Designing a minibinder against a Bacillales polyketide cyclase family protein

The target is a Bacillales protein of the polyketide cyclase / dehydrase and lipid transport family, possibly a single domain of it.

Target sequence: MELSFSNEVIIDCTVARVYEFLRNVENFSSWNYAVMTVEPTGDRKDTYRLTRDLVHSQEIETITVIEARTDQFLHLQAAGGRFDYESKYELTTFENKTILANHVIMKPSGASGILLKMLKGNIQREVNNNLHVLKTLMEENGSTNINAKVCLK

Starting minibinder, 83 residues: KKKKKKKKDSGGLSFFDLIDLLIDVFEEFVKDNPEELGEFEAIFNKFLDSDDDDDDDNDDYQLRFLIDILRYMQEKLEEERRR

In silico complex, binder last:
Amino acid sequence: MELSFSNEVIIDCTVARVYEFLRNVENFSSWNYAVMTVEPTGDRKDTYRLTRDLVHSQEIETITVIEARTDQFLHLQAAGGRFDYESKYELTTFENKTILANHVIMKPSGASGILLKMLKGNIQREVNNNLHVLKTLMEENGSTNINAKVCLK
Amino acid sequence: KKKKKKKKDSGGLSFFDLIDLLIDVFEEFVKDNPEELGEFEAIFNKFLDSDDDDDDDNDDYQLRFLIDILRYMQEKLEEERRR
């Protein structure tokens, strides 16, 4: 049982800067809903513990970088939460801007698959909202940007 | 220093919070009422098969539908406890 969706945003920032920000997985807490902390597990390269602060509980997920190609592609796998999922980011240069495509694959087990199928459109919209937070963060001061955002680490 | 660390207060519940609650209730309900799953699938398919192709209020309709399903499940679970 596999449920997937895609979102795309255009970011007025170079692919190198957007990739560098995404590749540092600890940055995910700055643009993803309810993420409190993201820390390396310490026992493995490119493996992180992500903590979400949800209304009734804290959820802990293990994030693994499956594949990373500089300035082009990032593939993350998440396990340990309510359901397993994968997130793929594809970056393309367009007129000194970044086209960021995000493909999410949800892998629910058991009966929750029916519920997630009903909620897929809502989940896709919330993930798109996260991408727009990322866009705003990278662009600083909205869309009228200058070289200052390129100097962001 | 623990000032404003990751405070995602979006004015009530977000869909992620609602999803977390619905998953818990739905899994408990199906565990106790496996025969009702076919009925929920039929309702779900009818909902997906609706002809709402140009209505931007679709989000409100989906939310009301999910709330109605949640109420139905809670009422069935409470009914079984009274026995």

The site comprised a largely helical stretch of the target from Ala111 to Glu126, with neighbouring loops around Tyr33, Leu54 and Arg82. The starting binder could not be placed reliably on the target. Each mutant was built from, and compared with, the best design up to that point, called the reference. All structures and binding effects here were computed, and only experiments could confirm them.

1. The first mutant changed aspartate 20 to isoleucine in the binder's second helix, and it was predicted to bind better. The binder now had a defined pose, with Ile20 against target Leu54 and Arg82. A branched hydrocarbon plausibly suited the leucine and the nonpolar stem of the arginine, although the aspartate offered no dependable contacts for comparison. This mutant became the reference.

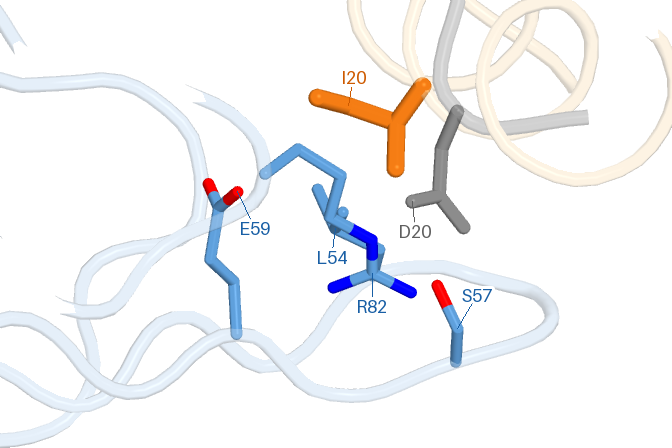
Aspartate 20 to isoleucine near target Leu54, Ser57, Glu59 and Arg82, with the old side chain gray, the new one orange and target residues blue. Dashes in these pictures mark polar contacts in a single prediction; the text counts only contacts that most of the models share.

2. Changing phenylalanine 26 to tyrosine, also in helix 2, left the ranking about level. Phe26 had rested on target Ala111 and Leu115. Tyrosine kept that packing, reached target Ser112 and hydrogen-bonded to the backbone of Ala111. The new bond may only have repaid the cost of taking a hydroxyl out of water, and phenylalanine stayed.

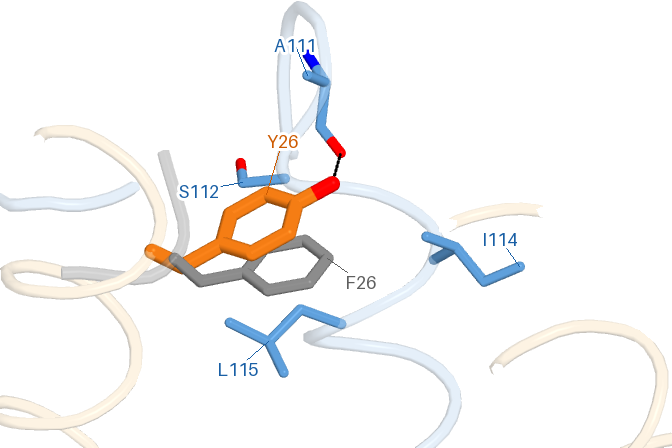
Phenylalanine 26 to tyrosine beside target Ala111, Ser112, Ile114 and Leu115.

3. With valine 30 changed to alanine, one turn further along, predicted binding was essentially unchanged. Valine had packed against target Ala111, which the shorter alanine only grazed. That contact apparently contributed little, and the reference stood.

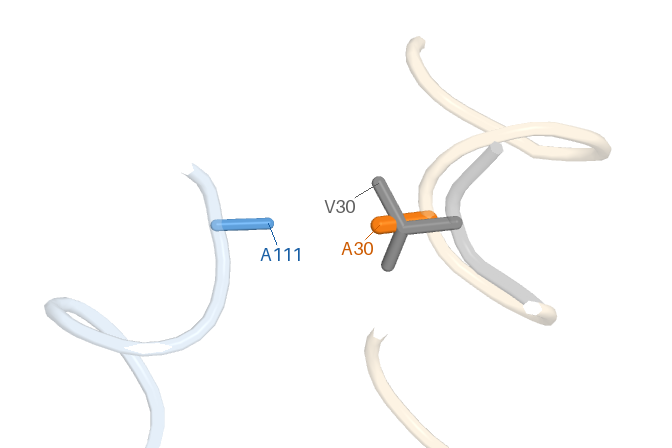
Valine 30 to alanine next to target Ala111.

4. Mutating glutamine 62 to arginine in helix 4 gave a design that ranked higher. Glutamine had hydrogen-bonded to target Asn122, whereas arginine lay against target Met118. The pose shifted, and binder Phe26 gained contact with target Ile114. The long arginine stem may have suited the methionine, though the benefit could also have come from the overall reseating. Arg62 was carried forward.

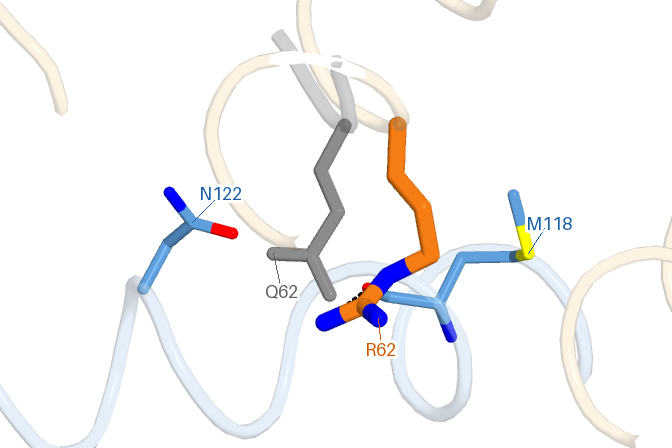
Glutamine 62 to arginine near target Met118 and Asn122, with the old binder superimposed on the new pose.

5. This mutant combined leucine 22 to isoleucine, leucine 48 to phenylalanine and aspartate 59 to tryptophan, and was predicted to bind worse. In helix 2, Ile22 packed on target Leu115, which leucine had only brushed. In helix 3, Phe48 kept target Met118 but lost Lys117. In helix 4, Trp59 kept target Gly121 but gave up the packing and salt bridge with Arg125. The binder moved, separating its Leu13 from target His56 and its Phe26 from target Ile114. The bulky rings may have fitted poorly, but no single mutation could be blamed, and none was kept.

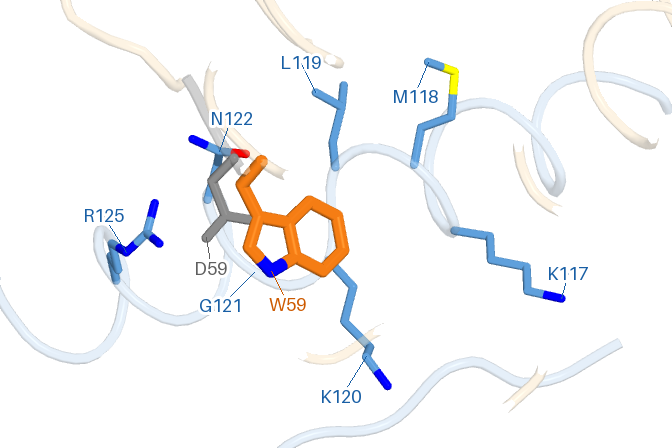
Aspartate 59 to tryptophan beside target Lys117 through Asn122 and Arg125.

6. Lysine 5 to tyrosine, in helix 1, made no appreciable difference to the ranking. The lysine's hydrogen bond to the backbone of target Ser29 disappeared, and tyrosine found no lasting partner. Binder Ser14 and Phe16 also lost their contacts with target Tyr33. These interactions seemed dispensable, and the reference was unchanged.

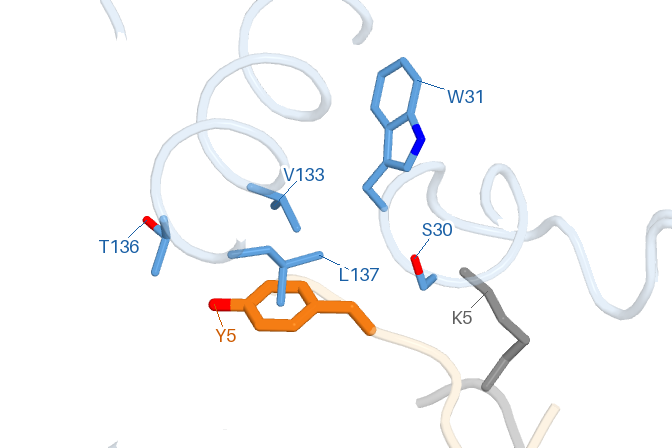
Lysine 5 to tyrosine near target Ser30, Trp31, Val133, Thr136 and Leu137, with the old binder superimposed on the new pose.

7. The mutation of aspartate 59 to leucine, in helix 4, was predicted to improve binding. Aspartate had packed on target Gly121 and Arg125 and formed a salt bridge with the latter. Leucine gave up the charge pair but kept the packing, extended it to target Asn122 and made a backbone hydrogen bond with that residue. Elsewhere, binder Ile19 lost contact with target Ile123. Glycine leaves a helix surface exposed, and a medium-sized hydrophobic side chain probably covered it well, whereas the earlier tryptophan had reached only Gly121. Leu59 entered the reference.

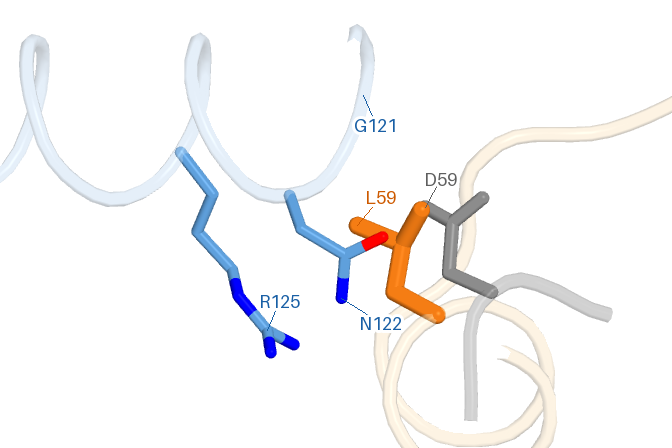
Aspartate 59 to leucine against target Gly121, Asn122 and Arg125.

8. After lysine 2 was changed to tyrosine in the N-terminal loop, the design ranked much as before. Lysine had made no persistent contact. Tyrosine packed on target Asn129, His132 and Val133, with a backbone hydrogen bond to Thr136, while binder Lys4 hydrogen-bonded to the backbone of target Ser29 and Val35. Pinning down a flexible end may have cost as much as these contacts returned. The mutation was not kept.

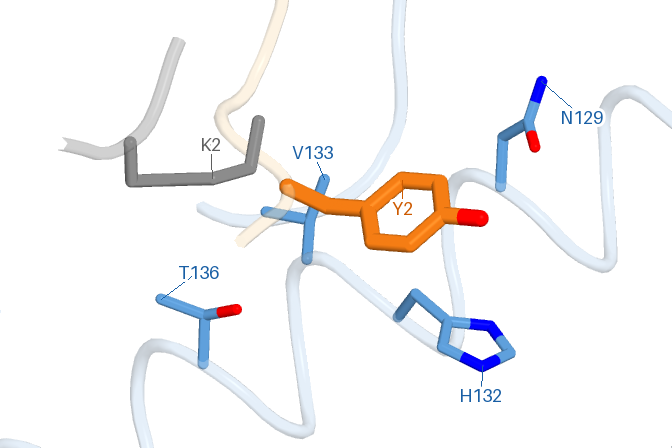
Lysine 2 to tyrosine near target Asn129, His132, Val133 and Thr136, with the old binder superimposed on the new pose.

9. Changing phenylalanine 44 to alanine in helix 3 produced a mutant predicted to bind far worse. The ring had covered target Ile114 and Met118, but alanine reached only the methionine. The pose shifted: binder Asp17 and Ile19 gained contacts, while binder Phe15, Asp56 and Leu59 lost those with target Ile123, Arg125 and Gly121, respectively. The large hydrophobic side chain probably seated the whole binder on the target helix, and it was retained.

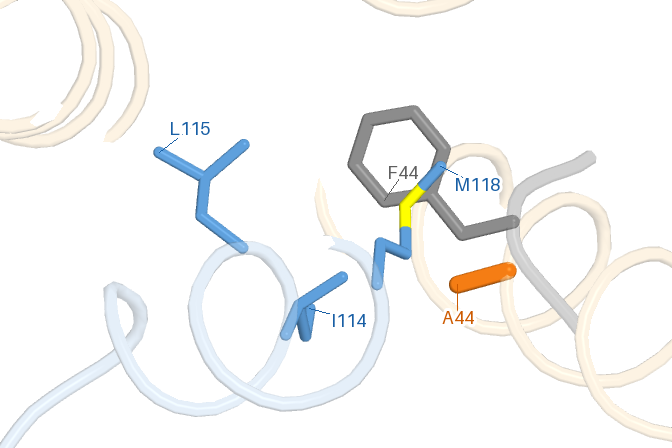
Phenylalanine 44 to alanine facing target Ile114, Leu115 and Met118.

10. With glutamate 41 changed to proline, also in helix 3, the design ranked much lower. Glutamate had scarcely met target Ile114, whereas proline packed on Met118 in an altered pose. Binder Leu22 and Ile23 gained packing, but Phe15 left target Asn122 and Ile123, and Asp17 exchanged target Leu54 for Tyr33. Proline lacks the amide hydrogen used in helical bonding, so backbone distortion was a likelier cause than the loss of the glutamate. The mutant was discarded.

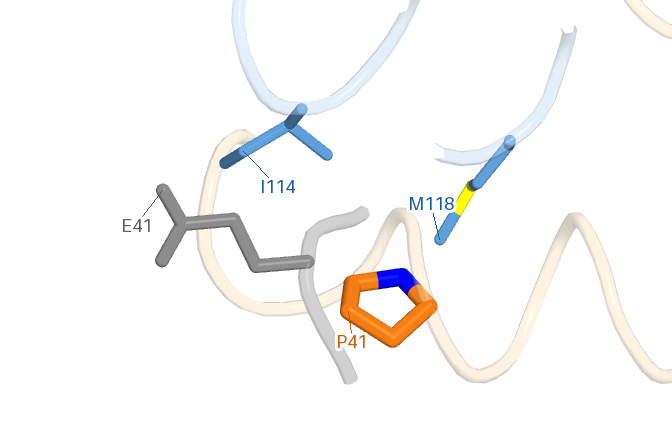
Glutamate 41 to proline near target Ile114 and Met118.

11. Phenylalanine 26 to tyrosine was tried on the current reference and again ranked about the same. Either ring packed on target Ala111, Ser112, Ile114 and Leu115, although with tyrosine binder Val30 lost touch with Ala111. The hydroxyl seemed to add nothing useful, so Phe26 remained.

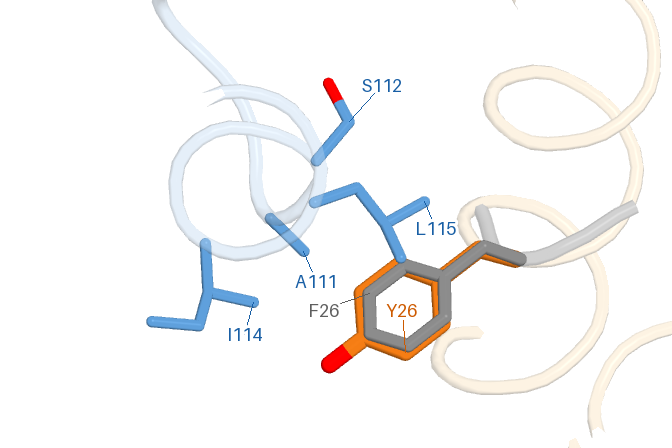
Phenylalanine 26 to tyrosine among target Ala111, Ser112, Ile114 and Leu115.

12. Asparagine 45 to glutamate, in helix 3, had little effect on predicted binding. Asparagine had just skimmed target Ile114; glutamate packed on it and formed a salt bridge with target Lys117. Meanwhile binder Phe16 lost target Tyr33. Salt bridges exposed to water often yield little net benefit, which may have applied here. The reference stayed as it was.

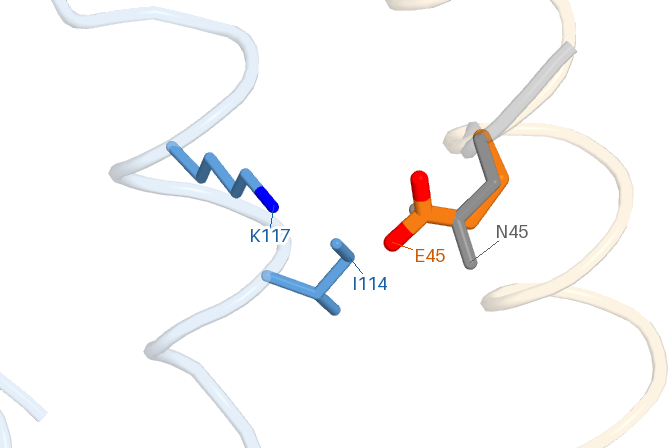
Asparagine 45 to glutamate beside target Ile114 and Lys117.

13. Changing lysine 5 to proline in helix 1 neither raised nor lowered the ranking noticeably. Lysine had lightly touched target Tyr33 and Glu126, and proline grazed only Tyr33. Binder Ser14 and Phe16 lost their packing on that tyrosine, and Asp17 its packing on target Val55. Having tolerated both tyrosine and proline, position 5 appeared peripheral. Lysine was left in place.

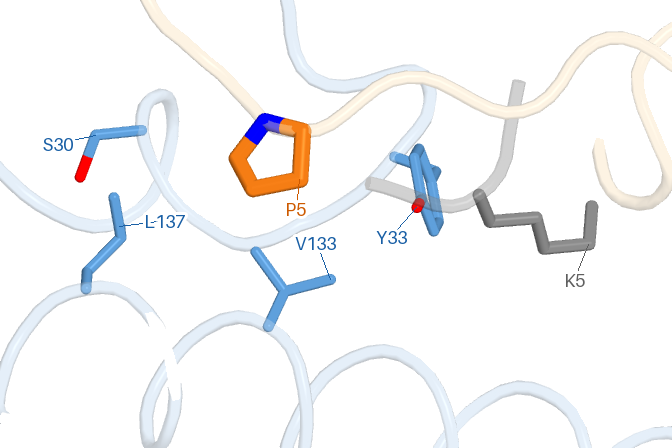
Lysine 5 to proline near target Ser30, Tyr33, Val133 and Leu137.

14. This mutant carried phenylalanine 16 to tryptophan, leucine 48 to isoleucine and isoleucine 69 to methionine, and it ranked higher. In helix 2, Trp16 kept target Ala34 and Glu126 while trading Tyr33 for Ile123. In helix 3, Ile48 packed on target Lys117 and Met118 just as leucine had. In helix 4, Met69 brushed target Leu115, where isoleucine had held no stable contact. The larger indole may have filled its hydrophobic niche better, but the mutations were not tested separately. All three passed into the reference.

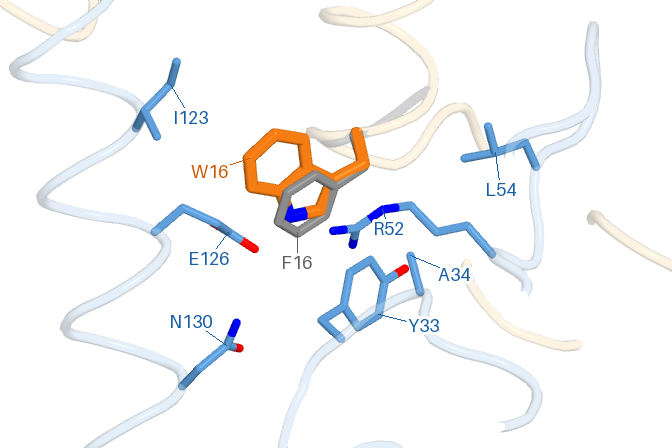
Phenylalanine 16 to tryptophan amid target Tyr33, Ala34, Arg52, Leu54, Ile123, Glu126 and Asn130.

15. Together, aspartate 24 to glutamate, phenylalanine 26 to tyrosine and phenylalanine 44 to alanine were predicted to weaken binding greatly. In helix 2, Glu24 preserved the salt bridge to target Arg82 and added packing, while Tyr26 matched the old ring's contacts. Ala44 still touched target Ile114 and Met118 but lost Leu115. Binder Ile20 gained target Glu59, whereas binder Val30, Glu41 and Arg62 all lost packing on the target helix. Since Tyr26 alone had been neutral and Ala44 alone very damaging, the alanine was the probable cause. The set was dropped.

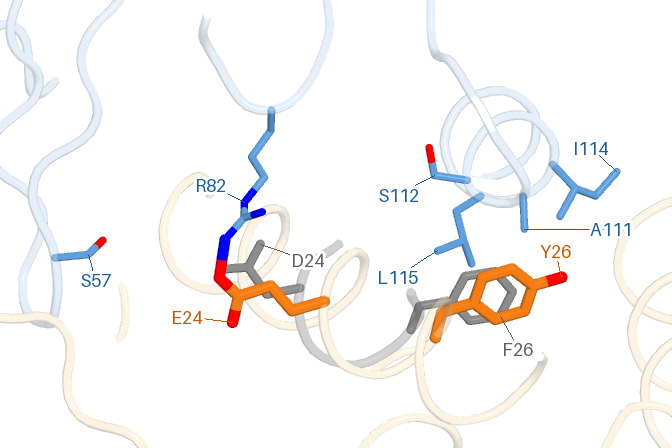
Phenylalanine 26 to tyrosine and aspartate 24 to glutamate, with target Ser57, Arg82, Ala111, Ser112, Ile114 and Leu115.

16. A mutant with isoleucine 20 to serine, asparagine 45 to glutamate and aspartate 57 to glutamate ranked lower. Ser20 replaced the packing on target Leu54 and Arg82 with hydrogen bonds to target Glu59 and Arg82. Glu45 made no sustained contact this time, nor did either residue at position 57 in helix 4. The loss of hydrophobic cover at position 20 was the likeliest explanation, in keeping with the first mutant, though it was not isolated here. The reference held.

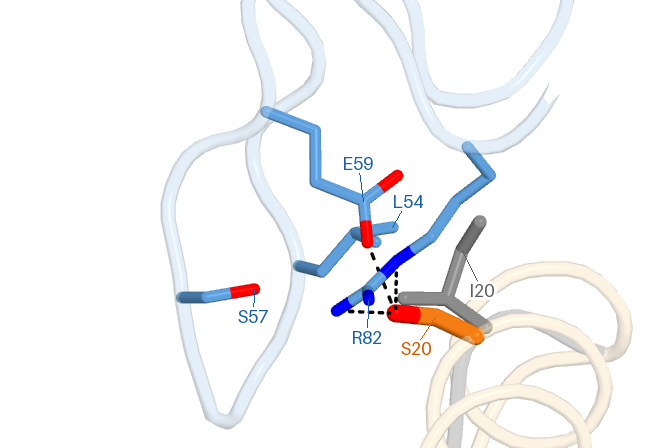
Isoleucine 20 to serine near target Leu54, Ser57, Glu59 and Arg82.

17. When aspartate 60 was changed to tryptophan in helix 4, predicted binding became much worse. Aspartate had formed a salt bridge with target Arg125, and tryptophan found no consistent contact. Binder Asp56 also lost its bridge to that arginine, Leu59 left target Gly121, and Phe26 left target Ile114. Unlike its neighbour at 59, this position seemed to need its charge, or at least could not accommodate such bulk. Asp60 was retained.

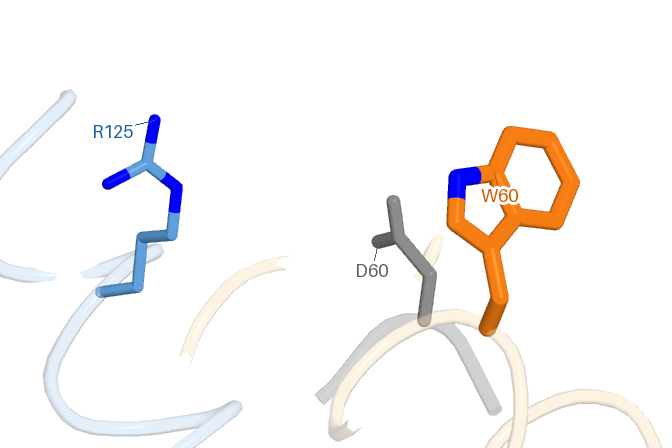
Aspartate 60 to tryptophan near target Arg125.

18. Combining phenylalanine 26 to valine, isoleucine 48 to proline and aspartate 53 to arginine sent the design far lower in the ranking. Val26 kept only target Leu115 from the patch the ring had covered. Pro48 lost target Lys117 and Met118, and Arg53, in a loop, lost the aspartate's packing on target Gly121. In the rearranged pose, binder Phe15, Ile19 and Leu22 gained packing, but Trp16 left target Ala34 and Glu126, and Ile23 left target Ser112. A smaller side chain, a proline in a helix and a positive charge near a basic surface could each have contributed. None was adopted.

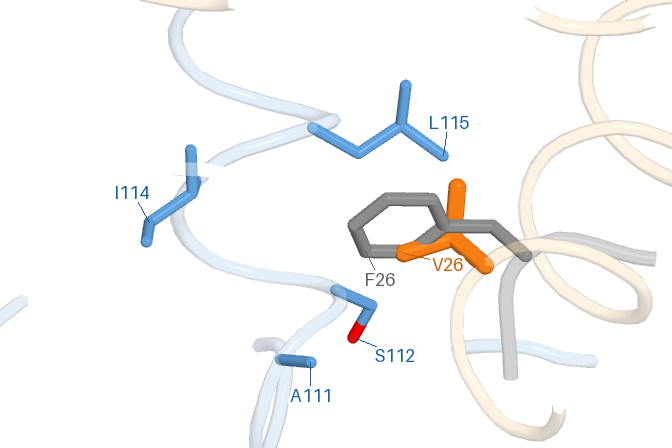
Phenylalanine 26 to valine beside target Ala111, Ser112, Ile114 and Leu115.

19. Lysine 31 to glutamate, in helix 2, left predicted binding about where it was. Neither side chain had a lasting contact with the target, which probably explained why reversing the charge mattered so little. The mutation was not carried forward.

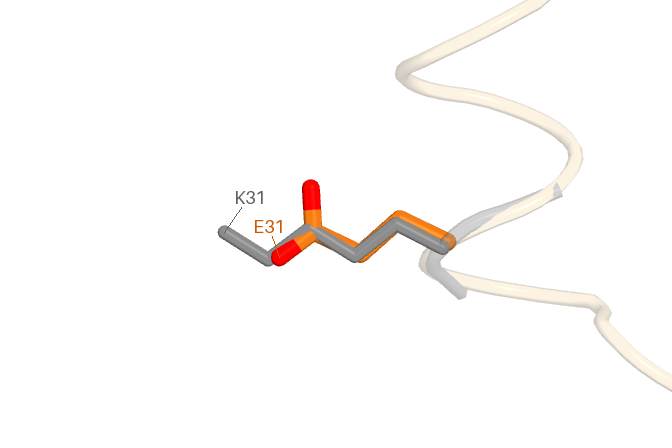
Lysine 31 to glutamate, with no target residue close enough to draw.

The best design overall was mutant 14, which ranked far higher than the start and had a confidently modelled interface. It differed from the start by Trp16, Ile20, Ile48, Leu59, Arg62 and Met69.

Final sequence: KKKKKKKKDSGGLSFWDLIILLIDVFEEFVKDNPEELGEFEAIFNKFIDSDDDDDDDNLDYRLRFLIDMLRYMQEKLEEERRR

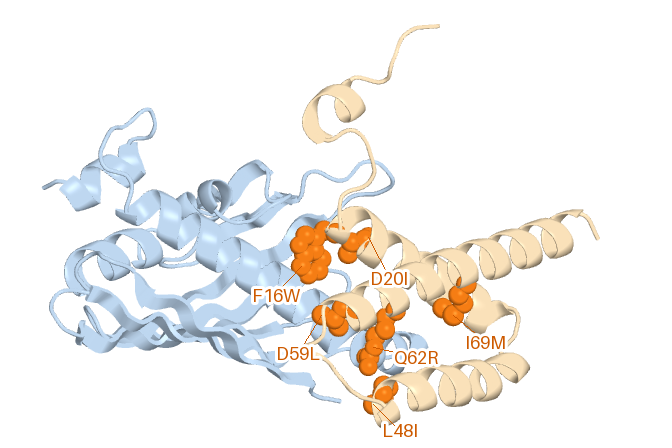
The whole final complex, with the target pale blue, the binder pale orange and side chains that differ from the start as orange spheres.

The predictions favored a binder that covered the target helix with hydrophobic side chains. Binder Phe44 lay over target Ile114, Leu115 and Met118, with an aromatic ring at 26 beside it, and binder Phe47, Ile48, Phe65 and Leu66 also gathered around Met118. Further along, the models preferred leucine at 59, over target Gly121, and arginine at 62, which in the final pose also hydrogen-bonded to the backbone of Met118. Binder Phe15 and Trp16 covered target Ile123, and a branched hydrophobic residue at 20 suited target Leu54 and Arg82.

Polar contacts bordered this core: binder Asp56 and Asp60 paired with target Arg125, Asp24 with target Arg82, and Glu27 with target Ser112. Of these, only Asp60 was mutated alone, and the predictions favored keeping it. They argued against shrinking Phe44, putting proline in helix 3 or placing tryptophan at 60, and, less certainly, against a small polar residue at 20. Extra contacts from the N-terminus or from position 45 brought no predicted gain.